# Fitting a nanobody to D,D-heptose 1,7-bisphosphate phosphatase

The target is D,D-heptose 1,7-bisphosphate phosphatase, an enzyme of bacterial heptose biosynthesis. The site addressed here spans several helices, a little strand and the adjoining loops, and it mixes hydrophobic side chains with charged ones.

Target sequence: MKKIAAFIDFQGTLGGGGIDDIKSLSFYPFSIEALKLLNDNDILVIGITNQSHISKGELSIEEYLQKLEELKAELTVHNAHFDEVYCCPHTDKDNCKCRKPLTGMINMAKKDFKIDISKSYVIGDMGMSDMILAKNIGAKGILVLTGVGKGSLNEFRHTWKDVEPNHIAENVLEAAKWIIIDCNHINEHSSKQA

Starting nanobody: EVQLVESGGGLVQPGGSLRLSCAASGVDFDDGYMGWFRQAPGKGREFVATHQDYDDESRTNYADSVKGRFTISRDNAGNSVYLQMNSLRAEDTAVYYCLFVPDFSSRGTPPEVYWGQGTQVTVSS

Predicted structure:
């Protein structure tokens, strides 16, 4: 049975304080509630994050993993969780297959989970990576206005001009709430005859 | 199938020593990262030590809390990593997990992180 997933960006979407350095990232006040809402509604919560500082030698793999474990522990205290987290450590010059908006992290998630991509979502604050990724995989894109989200709609709109988000949300909690409503609407249309 | 099997845990008195081993199979070790995280009761997993081989050199990294007491080493012939733990303290009590991250820089793919099942270390008088 295929599942619905929410693919969620880290910096600017789930937290701030470390926009260029994940080590100092902290969840926004609403982020844990957002993830718990998705958890409670049987939606896979999958982190997808570009961390080019790793390939630049500015962030070690163990520093990244330690921070990830700290974030996971914080979620556990609040009865929330990631189902999985994928990381691209590469720069745009590394000719990789995984740096958003390329689809390598999604392809890995599809190997690890049975995901219905067309019924799934990408949540992020960057049009040029997150919204283009949503289009590339045929999922619904939700732009959040935290982080650089307002810039994505204004001064950076040209970087993704041929793509439209399926929804614009003030933050990741409002995105999660919209997902729950959108999922239920799809399920009503797909209901079997009694 | 990738498997990581830890061994060497046990009960030891404060000031004592233990040597943990982790044997990896189903994976090509080459330039990958191997190491140890630990989890104390009621806490999240925390970094302990990592080892990465490059051609003619290696890099090790240690958590501040274990520097000078713990030593990580690696035997590529046996696909194993070891953690020599000396001057053990009560706060070192935890389940110790081996981890492996394949070299991702040369393949252009996301890093895959493999974890062992863990081995218990208990430091108690």
């Amino acid at each position: 049975m295929k599942k619905i997933a929410a693919f969620i960006d880290f910096q600017g979407t789930l937290g701030g304080g470390g926009i260029d350095d994940i080590k100092s990232l902290s969840f926004y006040p609403f982020s844990i509630e957002a993830l718990k809402l998705l958890n409670d509604n049987d939606i896979l919560v999958i982190g997808i994050t570009n961390q080019s500082h790793i390939s630049k030698g500015e962030l070690s793999i163990e520093e990244y993993l330690q921070k990830l474990e700290e974030l996971k522990a914080e979620l556990t205290v609040h009865n929330a969780h990631f189902d999985e987290v994928y990381c691209c450590p590469h720069t745009d010059k590394d000719n990789c297959k995984c740096r958003k908006p390329l689809t390598g992290m999604i392809n890995m998630a599809k190997k690890d989970f049975k995901i219905d991509i067309s019924k799934s979502y990408v949540i992020g604050d960057m049009g040029m990576s997150d919204m283009i990724l949503a289009k590339n995989i045929g999922a619904k894109g939700i732009l959040v206005l935290t982080g650089v989200g307002k810039g994505s709609l204004n001064e950076f709109r040209h970087t993704w001009k041929d793509v439209e988000p399926n929804h614009i949300a003030e933050n990741v909690l409002e995105a999660a709430k919209w997902i729950i409503i959108d999922c239920n609407h799809i399920n009503e249309h797909s209901s079997k005859q009694a | 199938e990738v498997q990581l099997v830890e061994s060497g845990g046990g009960l030891v008195q404060p000031g004592g020593s233990l040597r943990l081993s982790c044997a990896a199979s189903g994976v090509d070790f080459d330039d990958g990262y191997m190491g140890w995280f630990r989890q104390a009761p009621g806490k999240g997993r925390e970094f302990v030590a990592t080892h990465q081989d490059y051609d003619d050199e290696s890099r090790t990294n240690y958590a501040d809390s274990v520097k000078g007491r713990f030593t990580i080493s690696r035997d590529n012939a046996g696909n194993s990593v070891y953690l020599q733990m000396n001057s053990l303290r009560a706060e070192d009590t935890a389940v110790y997990y081996c981890l492996f991250v394949p070299d991702f820089s040369s393949r252009g793919t996301p890093p895959e992180v493999y974890w062992g099942q863990g081995t218990q270390v208990t430091v108690s008088s």

Residues are numbered sequentially along each chain, without an antibody numbering scheme. At the start, the binder's framework residues F37, R45, F47 and N61, with T50 of CDR2, cover a target helix bearing E62, L65, Q66 and E69. CDR1 touches target I61, while CDR3 reaches across the loops to target M105 and M108.

All structures and outcomes below are model predictions, and none has been checked by experiment. Each design applies swaps to the baseline, meaning the best design so far.

## 1. T to S at position 109 and P to Y at position 110

In CDR3, T109 grazes target P89, H90 and C98, while P110 rests against target C98, M105 and M108. What happens when they become serine and tyrosine?

The design ranks far worse, and the baseline stays. The model cannot place this binder reliably, so there are no new contacts to read. Tyrosine may be too bulky for the proline's place, or the loop may need proline's rigidity, but neither swap is tested alone.

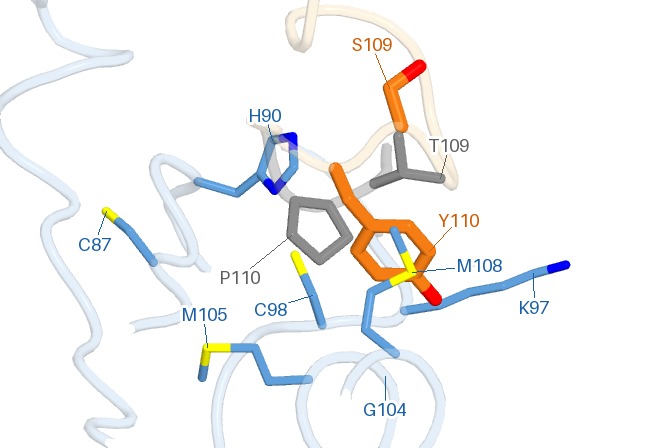
T to S at position 109 and P to Y at position 110, with old side chains in gray, new ones in orange and target residues, including H90, C98, M105 and M108, in blue. In every panel, a dashed line is a polar contact in that particular model; a bond that most other predictions lack is treated as absent in the text.

## 2. G to D at position 108

G108 of CDR3 forms a backbone-to-backbone hydrogen bond with target K97. How does an aspartate fare beside that lysine?

The calculation strongly disfavors it, so the swap is dropped. No dependable pose emerges, and contacts cannot explain the result. Opposite charges near each other evidently do not guarantee a gain.

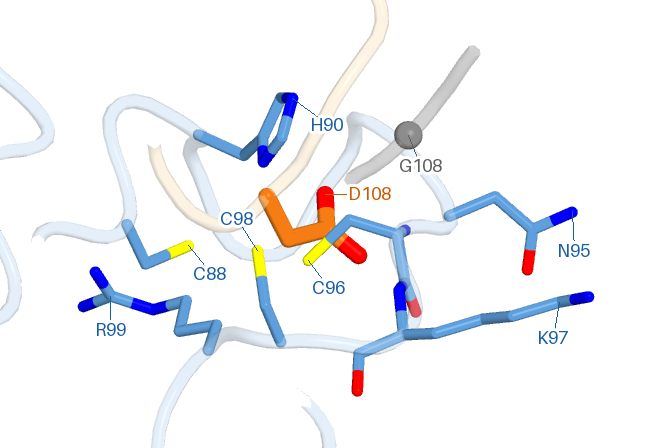
G to D at position 108, laid onto the earlier design's pose, near target H90, C96, K97 and C98.

## 3. V to W at position 101

V101 of CDR3 makes only glancing contact with target L65. What does the much larger tryptophan do here?

By the model, this design is far less likely to bind, and it is set aside. Its position on the target is uncertain. One possibility is that the indole ring crowds the target helix or disturbs the shape of CDR3, since a light contact need not mean spare room.

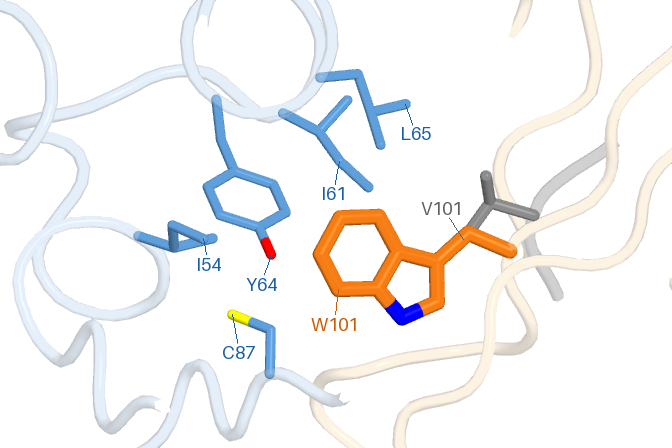
V to W at position 101, with target I54, I61, Y64, L65 and C87.

## 4. Y to A at position 33 and T to R at position 109

Y33 of CDR1 lies against target I61, and binder T109 brushes target P89, H90 and C98. What follows from shrinking the first to alanine and lengthening the second to arginine?

Predicted binding is much weaker, leaving the starting design as the baseline. The model settles on no clear arrangement. Losing the aromatic cover over target I61 is a plausible cost, though the arginine could also be responsible.

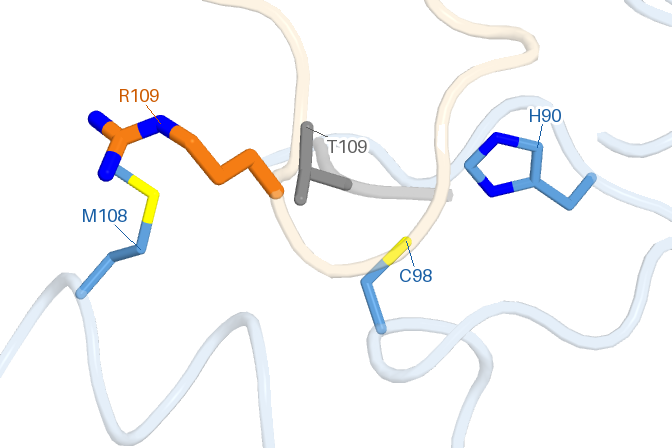
T to R at position 109, with target H90, C98 and M108.

## 5. E to R at position 112

The binder's E112, in CDR3, leans on target M108. What is the effect of reversing its charge with arginine?

The design is predicted to bind much more tightly and becomes the baseline. Binder R112 keeps the contact with target M108 and adds a salt bridge to target D112. The likely reason is that an acid near another acid has given way to a complementary charge, on a side chain still long enough to lie along the methionine.

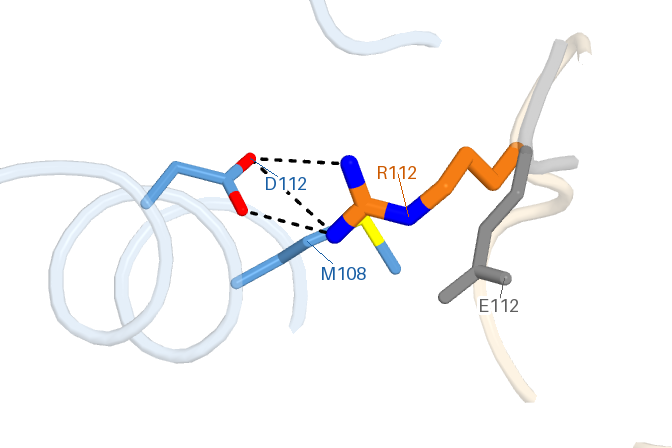
E to R at position 112, with target M108 and D112.

## 6. L to A at position 99

L99, at the base of CDR3, only just reaches target L65. How does trimming it to alanine affect the design?

It ranks far worse, so leucine stays. Binder A99 has no persistent target contact, although binder Y33 now meets target E62 and binder W115 meets target E69. These contacts do not readily explain so large a loss. Leucine may support the nanobody's own structure beneath the interface.

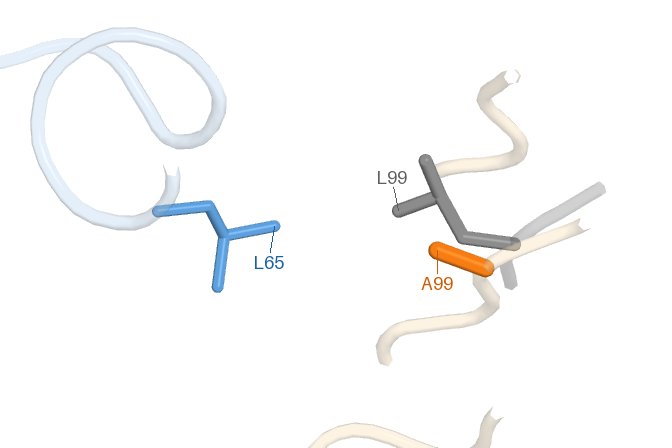
L to A at position 99, with target L65.

## 7. R to Y at position 112

Binder R112 lies along target M108 and pairs its charge with target D112. How does tyrosine compare?

Tyrosine is strongly disfavored by the calculation, and arginine is retained. The ring sits against target Y86, M108 and D112, and the new residue hydrogen-bonds to that aspartate. Broader packing and a neutral hydrogen bond apparently cannot make up for the salt bridge.

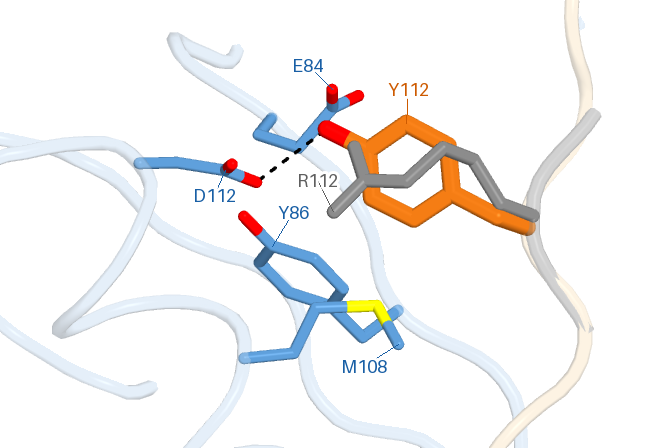
R to Y at position 112, with target E84, Y86, M108 and D112.

## 8. R to T at position 112

The baseline's R112 still spans target M108 and D112. What if a small, polar threonine takes its place?

The model makes binding far less likely, and the baseline is unchanged. Binder T112 merely skims target M108 and forms no salt bridge. It seems to lack both the reach and the charge that suit this spot.

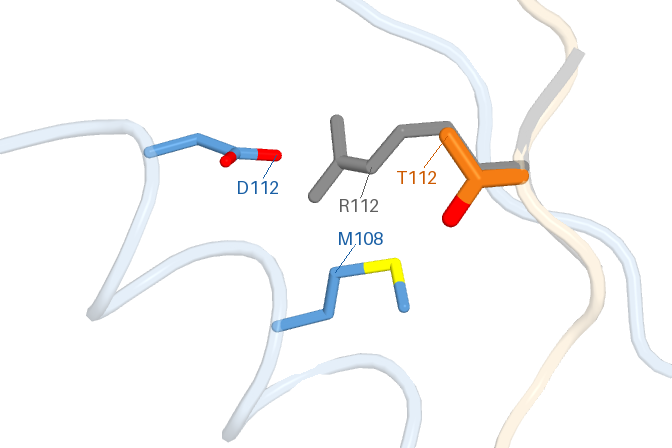
R to T at position 112, with target M108 and D112.

## 9. F to A at position 104 and R to M at position 112

F104 of CDR3 nestles among target I54, I61 and P89 and has a backbone hydrogen bond to target H90. Binder R112 engages target M108 and D112. What comes of alanine at the first position and methionine at the second?

The pair ranks far worse and is discarded. No trustworthy pose is found. The swaps remove an aromatic ring and a positive charge together, which probably weakens separate anchors, but this design alone cannot apportion the loss.

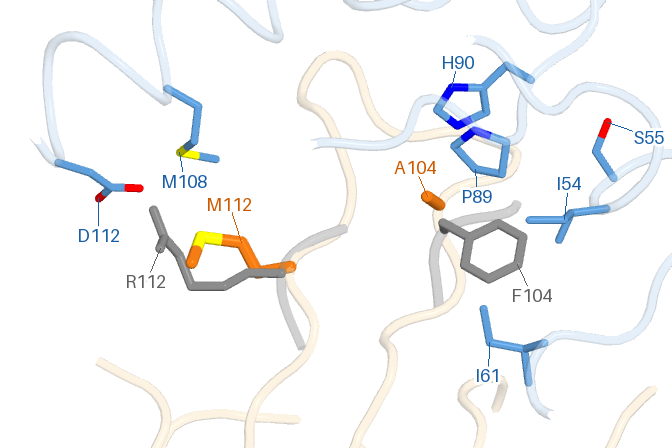
F to A at position 104 and R to M at position 112, with target I54, I61, P89, M108 and D112.

## 10. T to H at position 109 and R to V at position 112

In this baseline, binder T109 lightly touches target C98, while binder R112 contacts target M108 and bridges to target D112. How do histidine and valine perform in their places?

The design is expected to bind much more weakly, so neither swap is kept. Binder H109 grazes target H90, and binder V112 rests on target M108 without a salt bridge. The missing charge would fit the other results at position 112, although histidine may contribute.

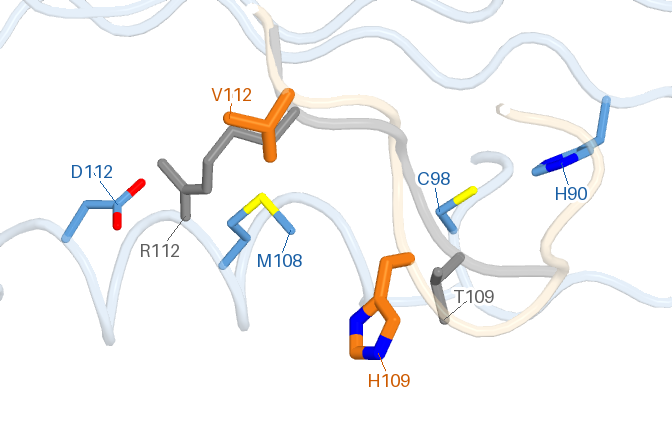
T to H at position 109 and R to V at position 112, with target H90, C98, M108 and D112.

## 11. R to H at position 112

Histidine, like arginine, has side-chain nitrogens. What happens when it replaces binder R112, the partner of target M108 and D112?

The calculation disfavors it by a wide margin, and arginine stays. Binder H112 holds no lasting contact with the target, though binder P111 gains one with target C87. Histidine is shorter and mostly uncharged at neutral pH, which probably makes it a poor partner for the aspartate.

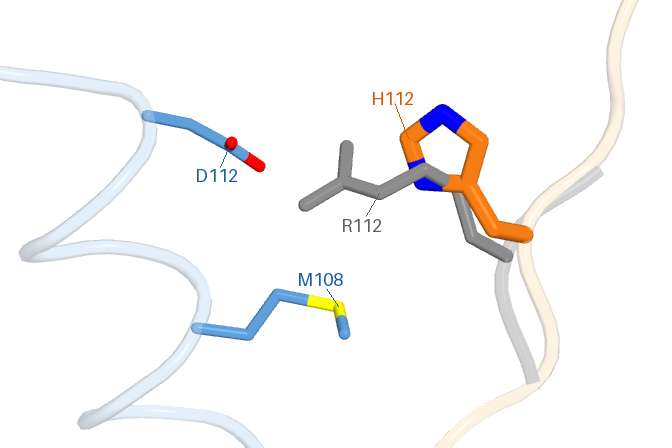
R to H at position 112, with target M108 and D112.

## 12. F to A at position 104

Binder F104 covers target I54, I61 and P89, with a backbone hydrogen bond to target H90. What does alanine do when it is the only swap?

The design ranks worse and is not carried forward. Binder A104 keeps the hydrogen bond and the contact with target P89 but loses both isoleucines, suggesting that the ring's hydrophobic reach matters. The loss is milder than in design 9, so the methionine there probably did additional harm.

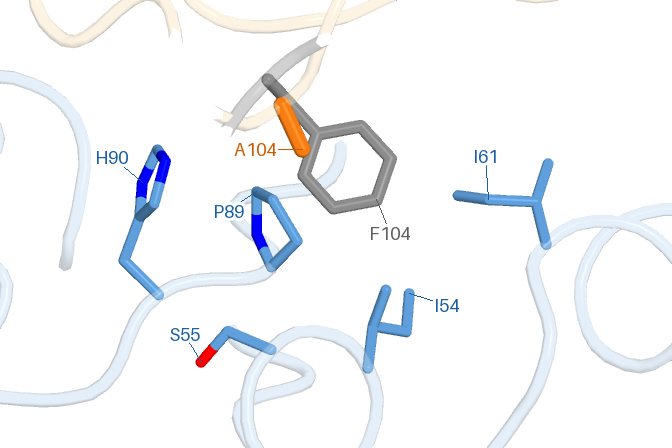
F to A at position 104, with target I54, S55, I61, P89 and H90.

## 13. F to Y at position 104 and S to L at position 105

Binder F104 sits on target I54, I61 and P89 and bonds to target H90, whereas its CDR3 neighbor S105 has no consistent target partner. What results from tyrosine and leucine here?

Binding is predicted to be tighter, and both swaps enter the baseline. Binder Y104 preserves the phenylalanine's contacts, including the backbone hydrogen bond, while binder L105 now lies against target S55. Extending the contact surface while keeping an aromatic ring may explain the gain, but neither swap can be credited separately.

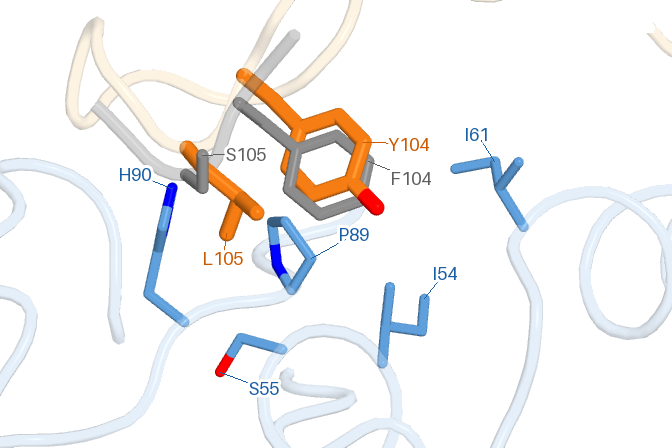
F to Y at position 104 and S to L at position 105, with target I54, S55, I61, P89 and H90.

## 14. G to D at position 108

Binder G108 still shares a backbone hydrogen bond with target K97, but the baseline now carries Y104, L105 and R112. How does aspartate fare in this setting?

It ranks about the same, so the baseline keeps glycine. Binder D108 retains the backbone bond, presses against target C96 and K97, and forms a salt bridge with the lysine. The cost of stripping water from the charges, or of constraining the loop, may offset those additions. The contrast with design 2 suggests that a better-anchored loop can tolerate a swap that the starting design cannot.

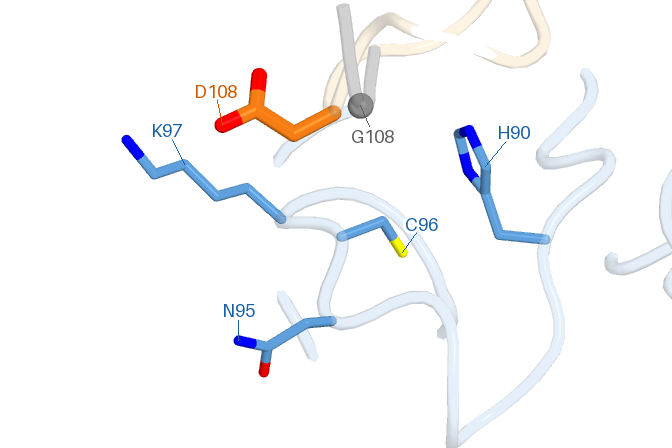
G to D at position 108, with target H90, N95, C96 and K97.

## 15. P to I at position 111

P111 of CDR3 rests against target P89. What changes when it becomes isoleucine?

The calculation favors this design, and it becomes the baseline. Binder I111 contacts target I61, Y64, C87 and P89 and forms a backbone-to-backbone hydrogen bond with that cysteine. The backbone bond to target H90 passes from binder Y104 to binder T109, and binder N61 regains contact with target E62.

Unlike proline, isoleucine has a backbone NH to donate, and its branched side chain reaches farther. Either feature, or both, could account for the gain.

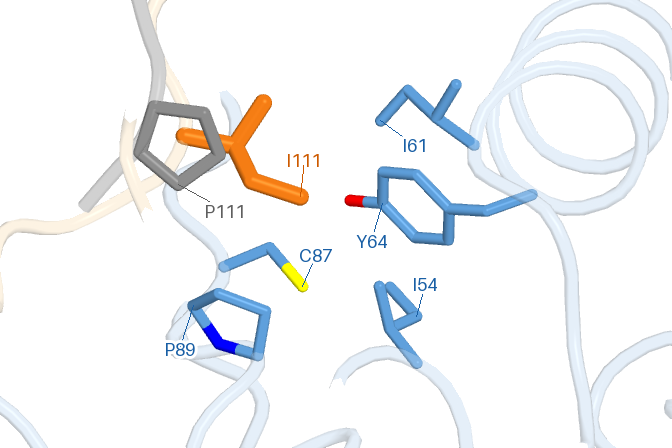
P to I at position 111, with target I54, I61, Y64, C87 and P89.

## The resulting nanobody

Design 15 is the best overall. It ranks far better than the start, and its interface is predicted with confidence. It carries F to Y at position 104, S to L at position 105, P to I at position 111 and E to R at position 112.

Final sequence: EVQLVESGGGLVQPGGSLRLSCAASGVDFDDGYMGWFRQAPGKGREFVATHQDYDDESRTNYADSVKGRFTISRDNAGNSVYLQMNSLRAEDTAVYYCLFVPDYLSRGTPIRVYWGQGTQVTVSS

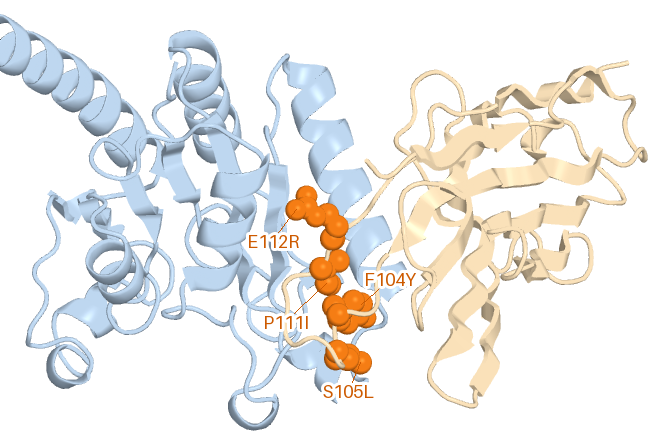
The whole final complex, with the target in pale blue, the binder in pale orange and side chains that differ from the start as orange spheres.

## What this target wants from a binder

The predictions most clearly favor a long, positively charged side chain at binder position 112, where arginine lies on target M108 and pairs with target D112. At binder position 111 they favor isoleucine, which offers hydrophobic bulk to target I61, Y64 and P89 and a backbone bond to target C87. At binder position 104 they favor an aromatic ring over target I54, I61 and P89. Tyrosine there is favored together with leucine at 105, although the leucine is not among the final design's main contacts.

The rest of the modelled interface is inherited. Binder G108 bonds to the backbone of target K97, and binder P110 fits against target C98, M105 and M108. Along the target helix, binder Y33, F37, F47 and V113 supply hydrophobic surface, binder R45 pairs with target E69, and binder T50 hydrogen-bonds to target E62. None of these helix-facing residues is swapped alone, so their individual worth is unknown.

The predictions argue against acidic or neutral replacements for binder R112, alanine at binder position 99 or 104, and tryptophan at binder position 101. They also disfavor the paired swaps that remove binder Y33 or P110, and they show no benefit from an acid at binder position 108, even when it forms a salt bridge.